# Nanobody design against a Sphingomonas SPOR domain-containing protein

Target, a SPOR domain-containing protein from Sphingomonas: PALPTPPTSVAKTPPAPTPPAPKSVAAPPAPVASGSWRVQLGAFRDAGNARRLWGDVAARFAGRQPFYDDAGGVTRLQIGPFASSAEASRACAAIRPTTCVPVRR

Starting nanobody, numbered sequentially along the chain: QVQLVESGGGSVQAGGSLRLSCVASGDTGSVFDAGWFRQAPGKEREGVAALRIISGSTYYADSVKGRFTVSLDNAKNTVYLQMNSLKPEDTALYYCAADFDYVANVLRPSEYDYWGQGTQVTVSA

Predicted complex (target, then binder):
Amino acid sequence: PALPTPPTSVAKTPPAPTPPAPKSVAAPPAPVASGSWRVQLGAFRDAGNARRLWGDVAARFAGRQPFYDDAGGVTRLQIGPFASSAEASRACAAIRPTTCVPVRR
Amino acid sequence: QVQLVESGGGSVQAGGSLRLSCVASGDTGSVFDAGWFRQAPGKEREGVAALRIISGSTYYADSVKGRFTVSLDNAKNTVYLQMNSLKPEDTALYYCAADFDYVANVLRPSEYDYWGQGTQVTVSA
Repeated sequence: PALPTPPTSVAKTPPAPTPPAPKSVAAPPAPVASGSWRVQLGAFRDAGNARRLWGDVAARFAGRQPFYDDAGGVTRLQIGPFASSAEASRACAAIRPTTCVPVRR
Repeated sequence: QVQLVESGGGSVQAGGSLRLSCVASGDTGSVFDAGWFRQAPGKEREGVAALRIISGSTYYADSVKGRFTVSLDNAKNTVYLQMNSLKPEDTALYYCAADFDYVANVLRPSEYDYWGQGTQVTVSA
């Protein structure tokens, strides 16, 4: 190895700390999971409550995104998409025993 | 609809301990927050201790921190309040409450829709 120079490169070095979150705009959307299924976690009188719940459960639904469906004076928190009802049902296990219902969009 | 039944109240001398239980039945899967509240004669109902079920986070009024502990047994649908080092000013009717709405302030009584009938705690000097 050309090791008299500073860039001594060795495979399997532990990864460096992750940089701080970028302030990206014009955002590339995250790769979009596809499918017609979601799970519904509740209907909330205040949209901020639905967003607060998402903030607390997001890590349990990695790779999924929230949907906030406003109708009838409530905001429904849904999470998805999922390719099938079976996939959606398995995702509900992340928050058992909290009520979690697969729904088709 | 969720029904809540408290038990475990009683009379105790200052410095003593009591454990309150709150058994929930009905739509317990929709409960996001559960809490203990109390009302002394002539006073407003106040939050004592609460728990966010999904995260397990616990919250306490400053007057009870370090003395009271809220906990949950999911298998029994029961929320407990362990009260240690009781003082005469802890004398009150204690209520269990539940909420479906994932509220911002879990210690605020007006945020809760479902209530038990209460259990009396009396602490004599």

Nothing was tested at the bench; all structures and effects on binding are a model's predictions.

## Round 1

With tyrosine in place of Arg52 and leucine in place of Val103, the binder was predicted to match the running best, the starting design, which was kept. Binder Arg52, in CDR2, had sat near the target's own Arg52. Tyrosine removed that like-charge pairing but only grazed the target, and Leu103 stayed as peripheral as valine. Small gains and losses elsewhere may have cancelled out.

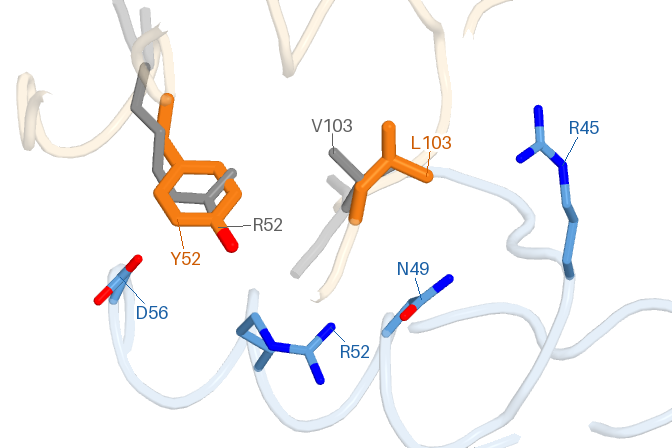
Tyrosine in place of Arg52 and leucine in place of Val103 near target Arg45, Asn49, Arg52 and Asp56, with old side chains gray, new ones orange and target residues blue. Only one of the repeated predictions is pictured each time, with dashes for its possible hydrogen bonds; some don't hold up in repeat predictions, and the text doesn't count them.

## Round 2

The variant with tyrosine in place of Asp101 and tryptophan in place of Glu111 was predicted to bind far less tightly than the running best. It could not be placed reliably on the target. Asp101, in CDR3, had formed a salt bridge with target Arg45 and hydrogen bonds to its backbone and to Asn49. Exchanging acids for bulky aromatics probably suited this positively charged patch poorly.

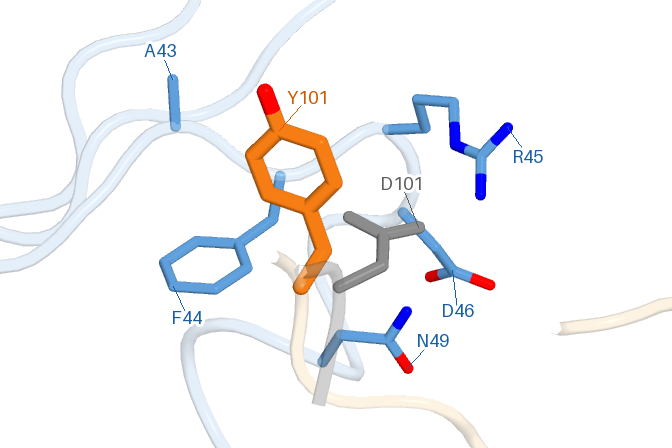
Tyrosine in place of Asp101, laid onto the earlier pose, near target Phe44, Arg45 and Asn49.

## Round 3

Aspartate in place of Gly29 with tryptophan in place of Phe32, both in CDR1, was classed as lowering predicted affinity. Trp32 kept phenylalanine's contacts with target Phe44, Leu53 and Thr98 and also reached Leu41. Asp29 retained only the backbone-to-backbone part of glycine's hydrogen bonding to target Thr99. Binder Ile54 lost target Thr98 and Asp101 lost a hydrogen bond to Asn49, so the larger residues may have unsettled their neighbors.

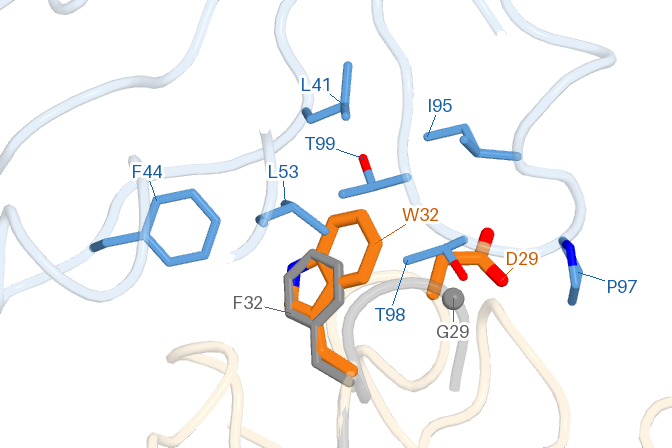
Tryptophan in place of Phe32 and aspartate in place of Gly29, with target Leu41, Phe44, Leu53, Thr98 and Thr99.

## Round 4

With leucine in place of Ile54, valine in place of Asp99 and aspartate in place of Arg108, the predicted strength of binding grew. This variant became the running best. Leu54, in CDR2, kept the backbone hydrogen bond to target Arg60 and rested against Ile95 and Thr98, though no longer Val57. Binder Val99 only brushed target Arg45, and position 108 stayed clear of the target. Binder Asp101 settled against target Asn49, but some backbone hydrogen bonding was lost, and the contacts did not clearly explain the gain.

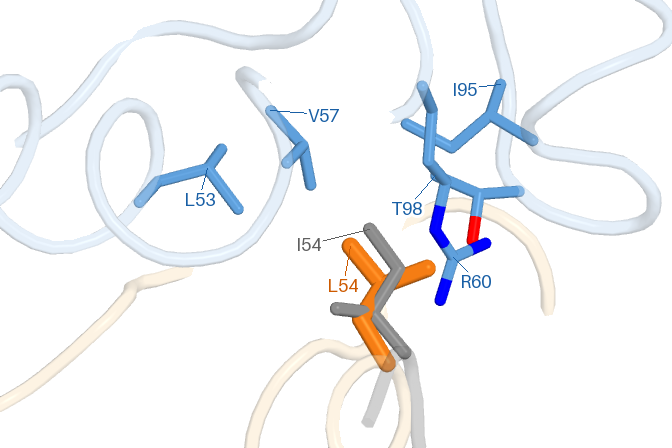
Leucine in place of Ile54, with target Val57, Arg60, Ile95 and Thr98.

## Round 5

Isoleucine in place of Phe100 was paired with leucine in place of Glu111. The predicted outcome was a loss of affinity, and the pair was dropped. In the running best, Glu111 formed a salt bridge with target Arg45; uncharged leucine kept only the backbone hydrogen bond. Position 100 made little contact either way, so the missing charge was the likelier cause.

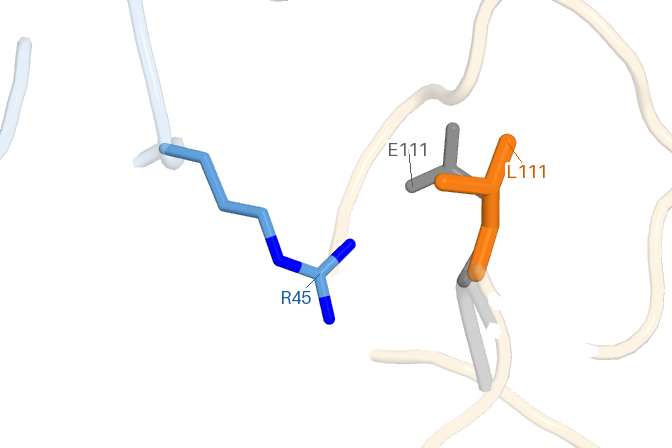
Leucine in place of Glu111, beside target Arg45.

## Round 6

Introducing asparagine in place of Asp101 and alanine in place of Val103 sharply decreased predicted affinity. Asn101 still hydrogen-bonded to target Asn49 but lost Phe44 and every link to Arg45. Position 103 remained marginal. Asparagine is nearly aspartate's shape without its charge, which suggested that the charge mattered.

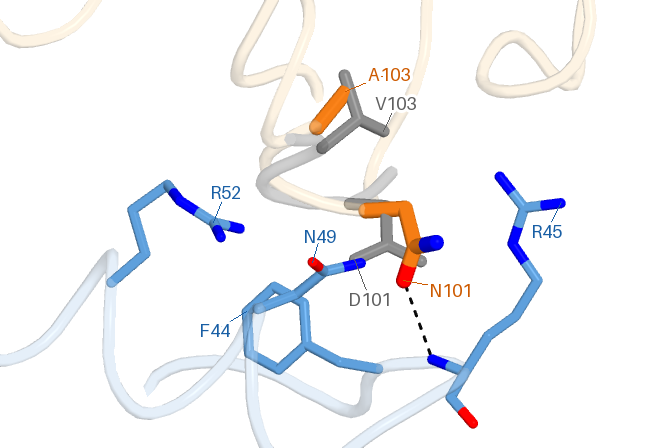
Asparagine in place of Asp101 and alanine in place of Val103, with target Phe44, Arg45, Asn49 and Arg52.

## Round 7

The variant with glutamate in place of Asp101 and valine in place of Tyr102 behaved as a severely compromised binder in the prediction. Glu101 preserved the salt bridge to target Arg45. Tyr102 had lain along a target helix, against Asn49, Arg52, Leu53 and Asp56, hydrogen-bonding to the last. Valine, short and lacking a hydroxyl, reached only Arg52 and Leu53. That probably explained much of the loss, though the longer acid may have contributed.

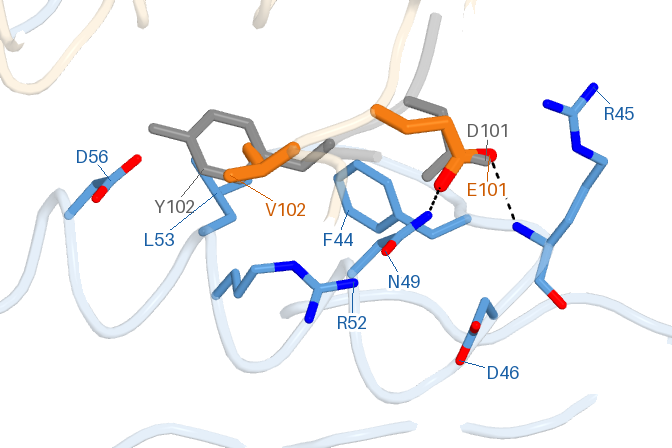
Valine in place of Tyr102 and glutamate in place of Asp101, with target Arg45, Asn49, Arg52, Leu53 and Asp56.

## Round 8

With glycine in place of Ser30, isoleucine in place of Phe32 and tyrosine in place of Phe100, the binder was expected to bind much less tightly than the running best. No dependable binding arrangement emerged. Phe32 had nestled against target Phe44, Leu53 and Thr98, a largely nonpolar patch that isoleucine might fill poorly. The other positions had been peripheral, but their substitutions could not be cleared.

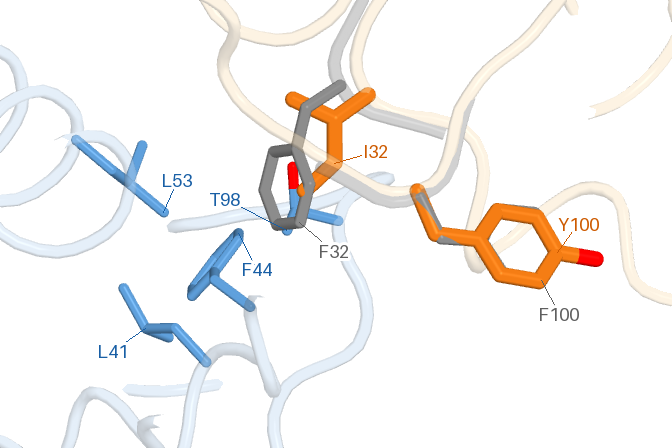
Isoleucine in place of Phe32 and tyrosine in place of Phe100, with target Leu41, Phe44, Leu53 and Thr98.

## Round 9

Serine in place of Val103 with glycine in place of Ala104 was classed as preserving predicted affinity, and the running best stayed. Both positions only skimmed target Asn49 and Arg52 before and after, so trimming them apparently cost little.

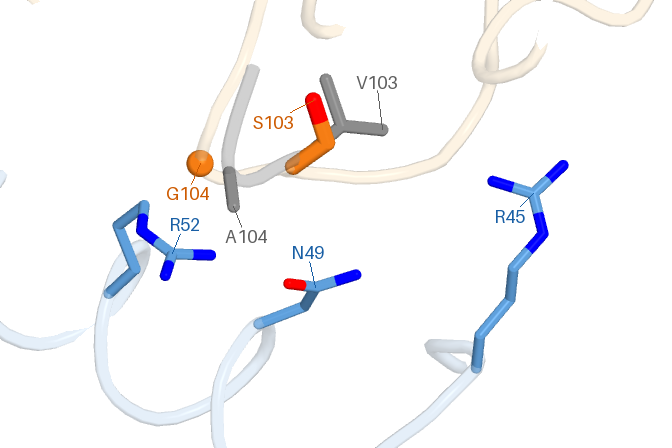
Serine in place of Val103 and glycine in place of Ala104, near target Arg45, Asn49 and Arg52.

## Round 10

With histidine in place of Phe32, phenylalanine in place of Arg52 and glutamate in place of Asp113, the computed strength of binding shrank greatly. The variant's position on the target was uncertain. Histidine brought polarity to the patch around target Phe44 and Leu53, while glutamate lengthened an acid that had paired with target Arg45. Since an aromatic at binder position 52 had been tolerated in round 1, these two were the stronger suspects.

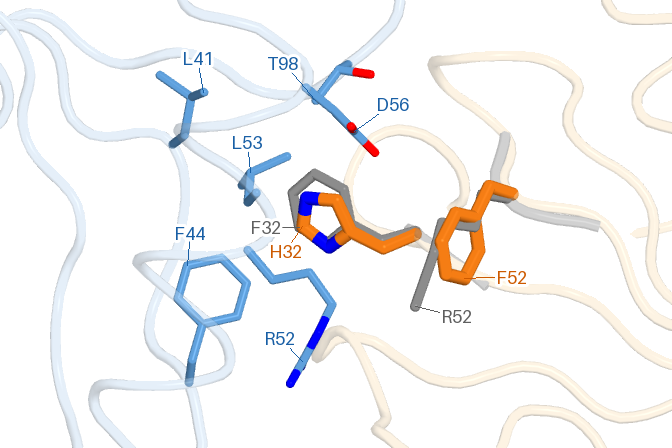
Histidine in place of Phe32 and phenylalanine in place of Arg52, laid onto the earlier pose, with target Phe44, Arg52, Leu53 and Asp56.

## Round 11

Glutamine in place of Arg52 was combined with tyrosine in place of Phe100. The predicted outcome was a large loss of affinity. Binder Gln52 removed the like-charge pairing with target Arg52 but made no lasting contact, and Tyr100 only brushed target Ala43. The contacts did not explain the drop, although Tyr100 had also featured in round 8.

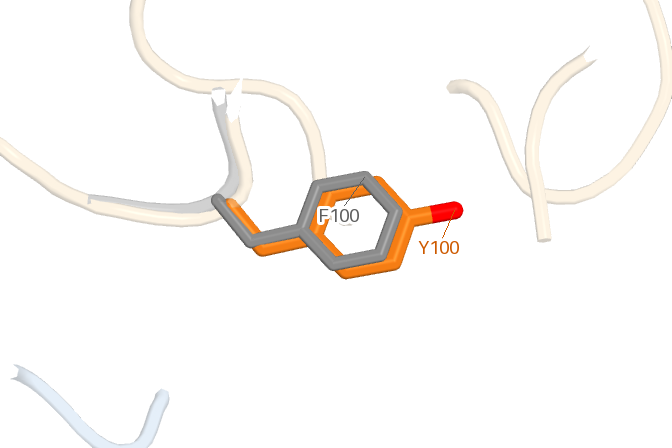
Tyrosine in place of Phe100, with no target residue near enough to be drawn.

## Round 12

Introducing glutamate in place of Ser30, glycine in place of Phe32 and proline in place of Ser55 greatly decreased expected affinity. No reliable complex was obtained. Glycine left no side chain to cover target Phe44 and Leu53, a plausible cause. The serines had hardly met the target, though proline could also have distorted CDR2.

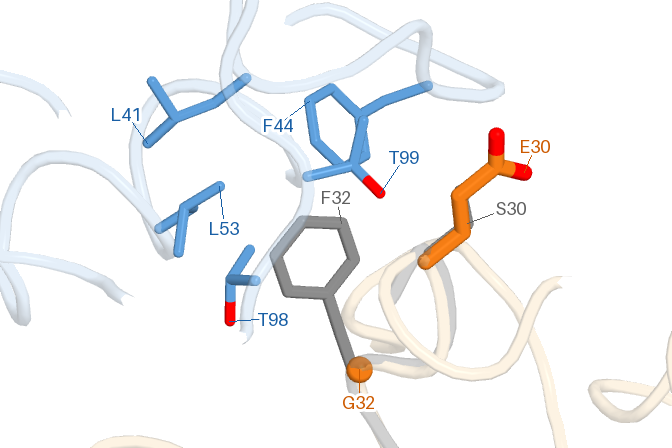
Glycine in place of Phe32 and glutamate in place of Ser30, laid onto the earlier pose, with target Phe44, Leu53, Thr98 and Thr99.

## Round 13

The variant with serine in place of Gly29 and arginine in place of Glu111 was modelled as a compromised binder. Ser29 kept the backbone pairing with target Thr99 and added contact with Thr98. Arg111, however, lost the salt bridge and brought a positive charge toward target Arg45. As in round 5, removing this acid was the probable cost.

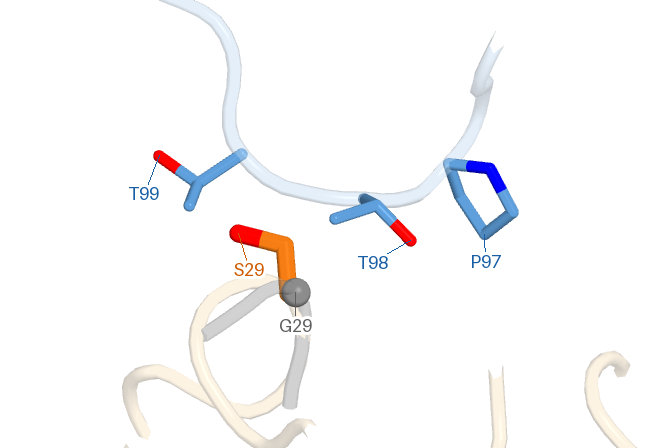
Serine in place of Gly29, with target Pro97, Thr98 and Thr99.

## Round 14

With glutamine in place of Leu54 and aspartate in place of Val99, the binder was predicted to bind far less tightly than the running best. It found no trustworthy placement. Binder Asp99 merely restored the starting residue, so suspicion fell on polar Gln54, at a position where leucine had rested against target Ile95 and Thr98.

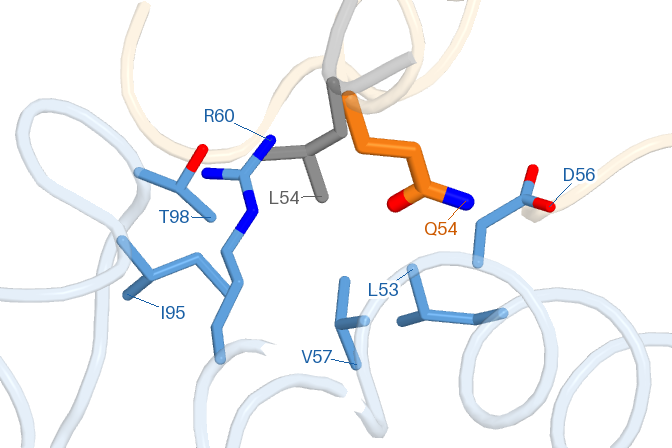
Glutamine in place of Leu54, laid onto the earlier pose, with target Val57, Arg60, Ile95 and Thr98.

## Round 15

Leucine in place of Val99 with isoleucine in place of Phe100 was classed as enhancing predicted affinity, and the variant became the running best. Binder Leu99 only grazed target Arg45, and Ile100 only grazed Phe44, while binder Gly29 regained a hydrogen bond to target Thr99. The benefit may have been indirect, through the shape of CDR3. Ile100's presence here also supported attributing the loss in round 5 to Leu111.

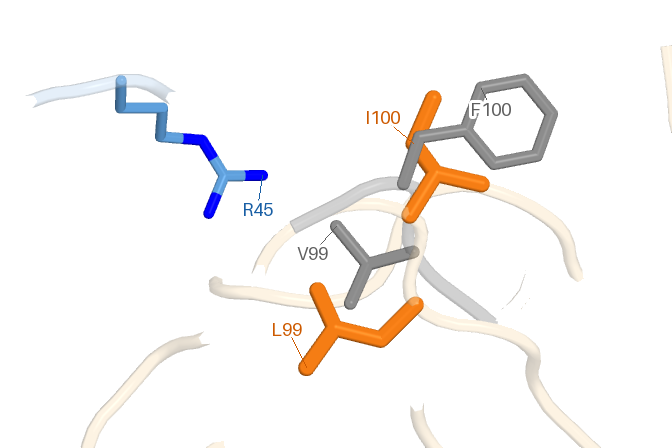
Isoleucine in place of Phe100 and leucine in place of Val99, near target Arg45.

## Round 16

With leucine in place of Ser30, proline in place of Val103 and phenylalanine in place of Asp113, the predicted strength of binding persisted, and the running best was retained. The binder shifted on the target. Position 113 exchanged its salt bridge with target Arg45 for contact with Pro7, Leu30 leaned on target Thr99, and Pro103 stayed marginal. The new nonpolar contacts may have offset the lost charge pair.

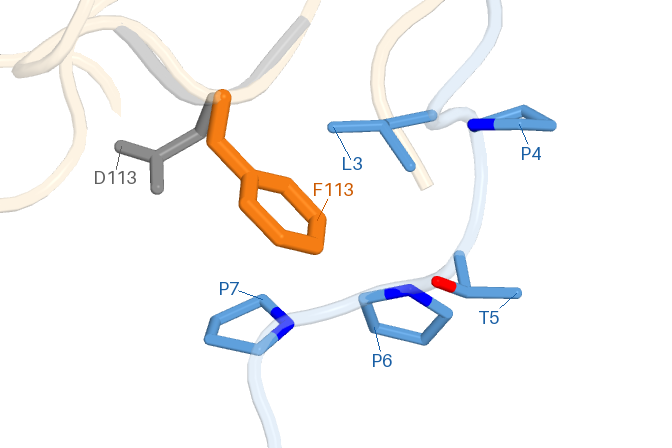
Phenylalanine in place of Asp113, with the old binder laid onto the new pose, beside target Leu3 through Pro7.

## Round 17

Asparagine in place of Asp27, isoleucine in place of Phe32 and glycine in place of Leu54 were tried together. The predicted outcome was a steep loss of affinity, with no credible placement. Asp27 had been peripheral, but Phe32 had covered target Phe44 and Leu53, and Leu54 had covered Ile95 and Thr98. Shrinking both probably removed much of the hydrophobic contact.

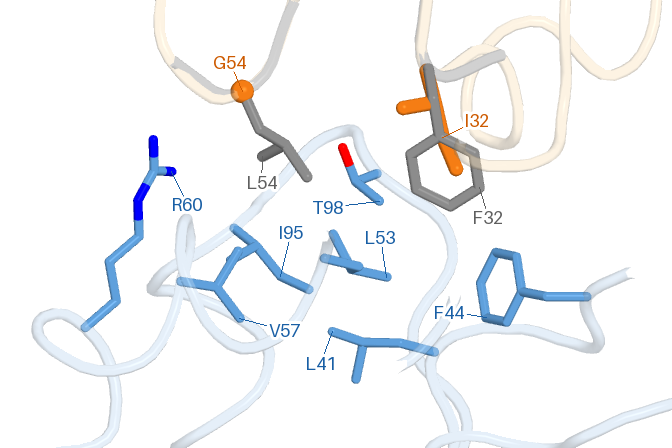
Glycine in place of Leu54 and isoleucine in place of Phe32, laid onto the earlier pose, with target Phe44, Leu53, Ile95 and Thr98.

## The overall best

The round 15 design carried Leu54, Leu99, Ile100 and Asp108. It was predicted to bind far better than the start, with a confidently modelled interface.

Its sequence: QVQLVESGGGSVQAGGSLRLSCVASGDTGSVFDAGWFRQAPGKEREGVAALRILSGSTYYADSVKGRFTVSLDNAKNTVYLQMNSLKPEDTALYYCAALIDYVANVLDPSEYDYWGQGTQVTVSA

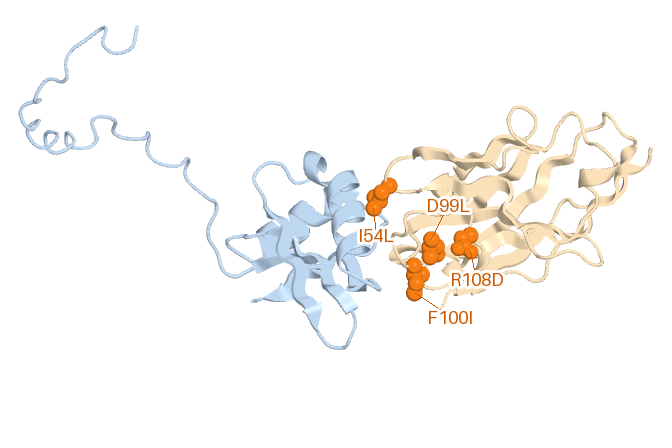
The whole final complex, with the target pale blue, the binder pale orange and side chains that differ from the start as orange spheres.

## What this target wants

The predictions favored acidic CDR3 residues around target Arg45. Every variant that replaced binder Asp101 or Glu111 fared worse, whereas Asp113 was dispensable in a shifted pose. They also favored Tyr102, whose ring lay along the target helix and whose hydroxyl could reach Asp56.

On the nonpolar surface, they favored binder Phe32 against target Phe44 and Leu53, and a leucine-like side chain at position 54 against Ile95 and Thr98. Binder Gly29 supplied backbone pairing with target Thr99. Aliphatic residues at binder positions 99 and 100 accompanied the gains despite little direct contact, and positions 103 and 104 were tolerant.

The changes to avoid, by these predictions, were removing the charge at binder position 101 or 111, shortening Tyr102, replacing Phe32, making position 54 polar or tiny, and placing tyrosine at 100. Variants that removed the like-charge pairing at binder Arg52 showed no gain. Because substitutions always came in groups, each single-position preference remained an inference.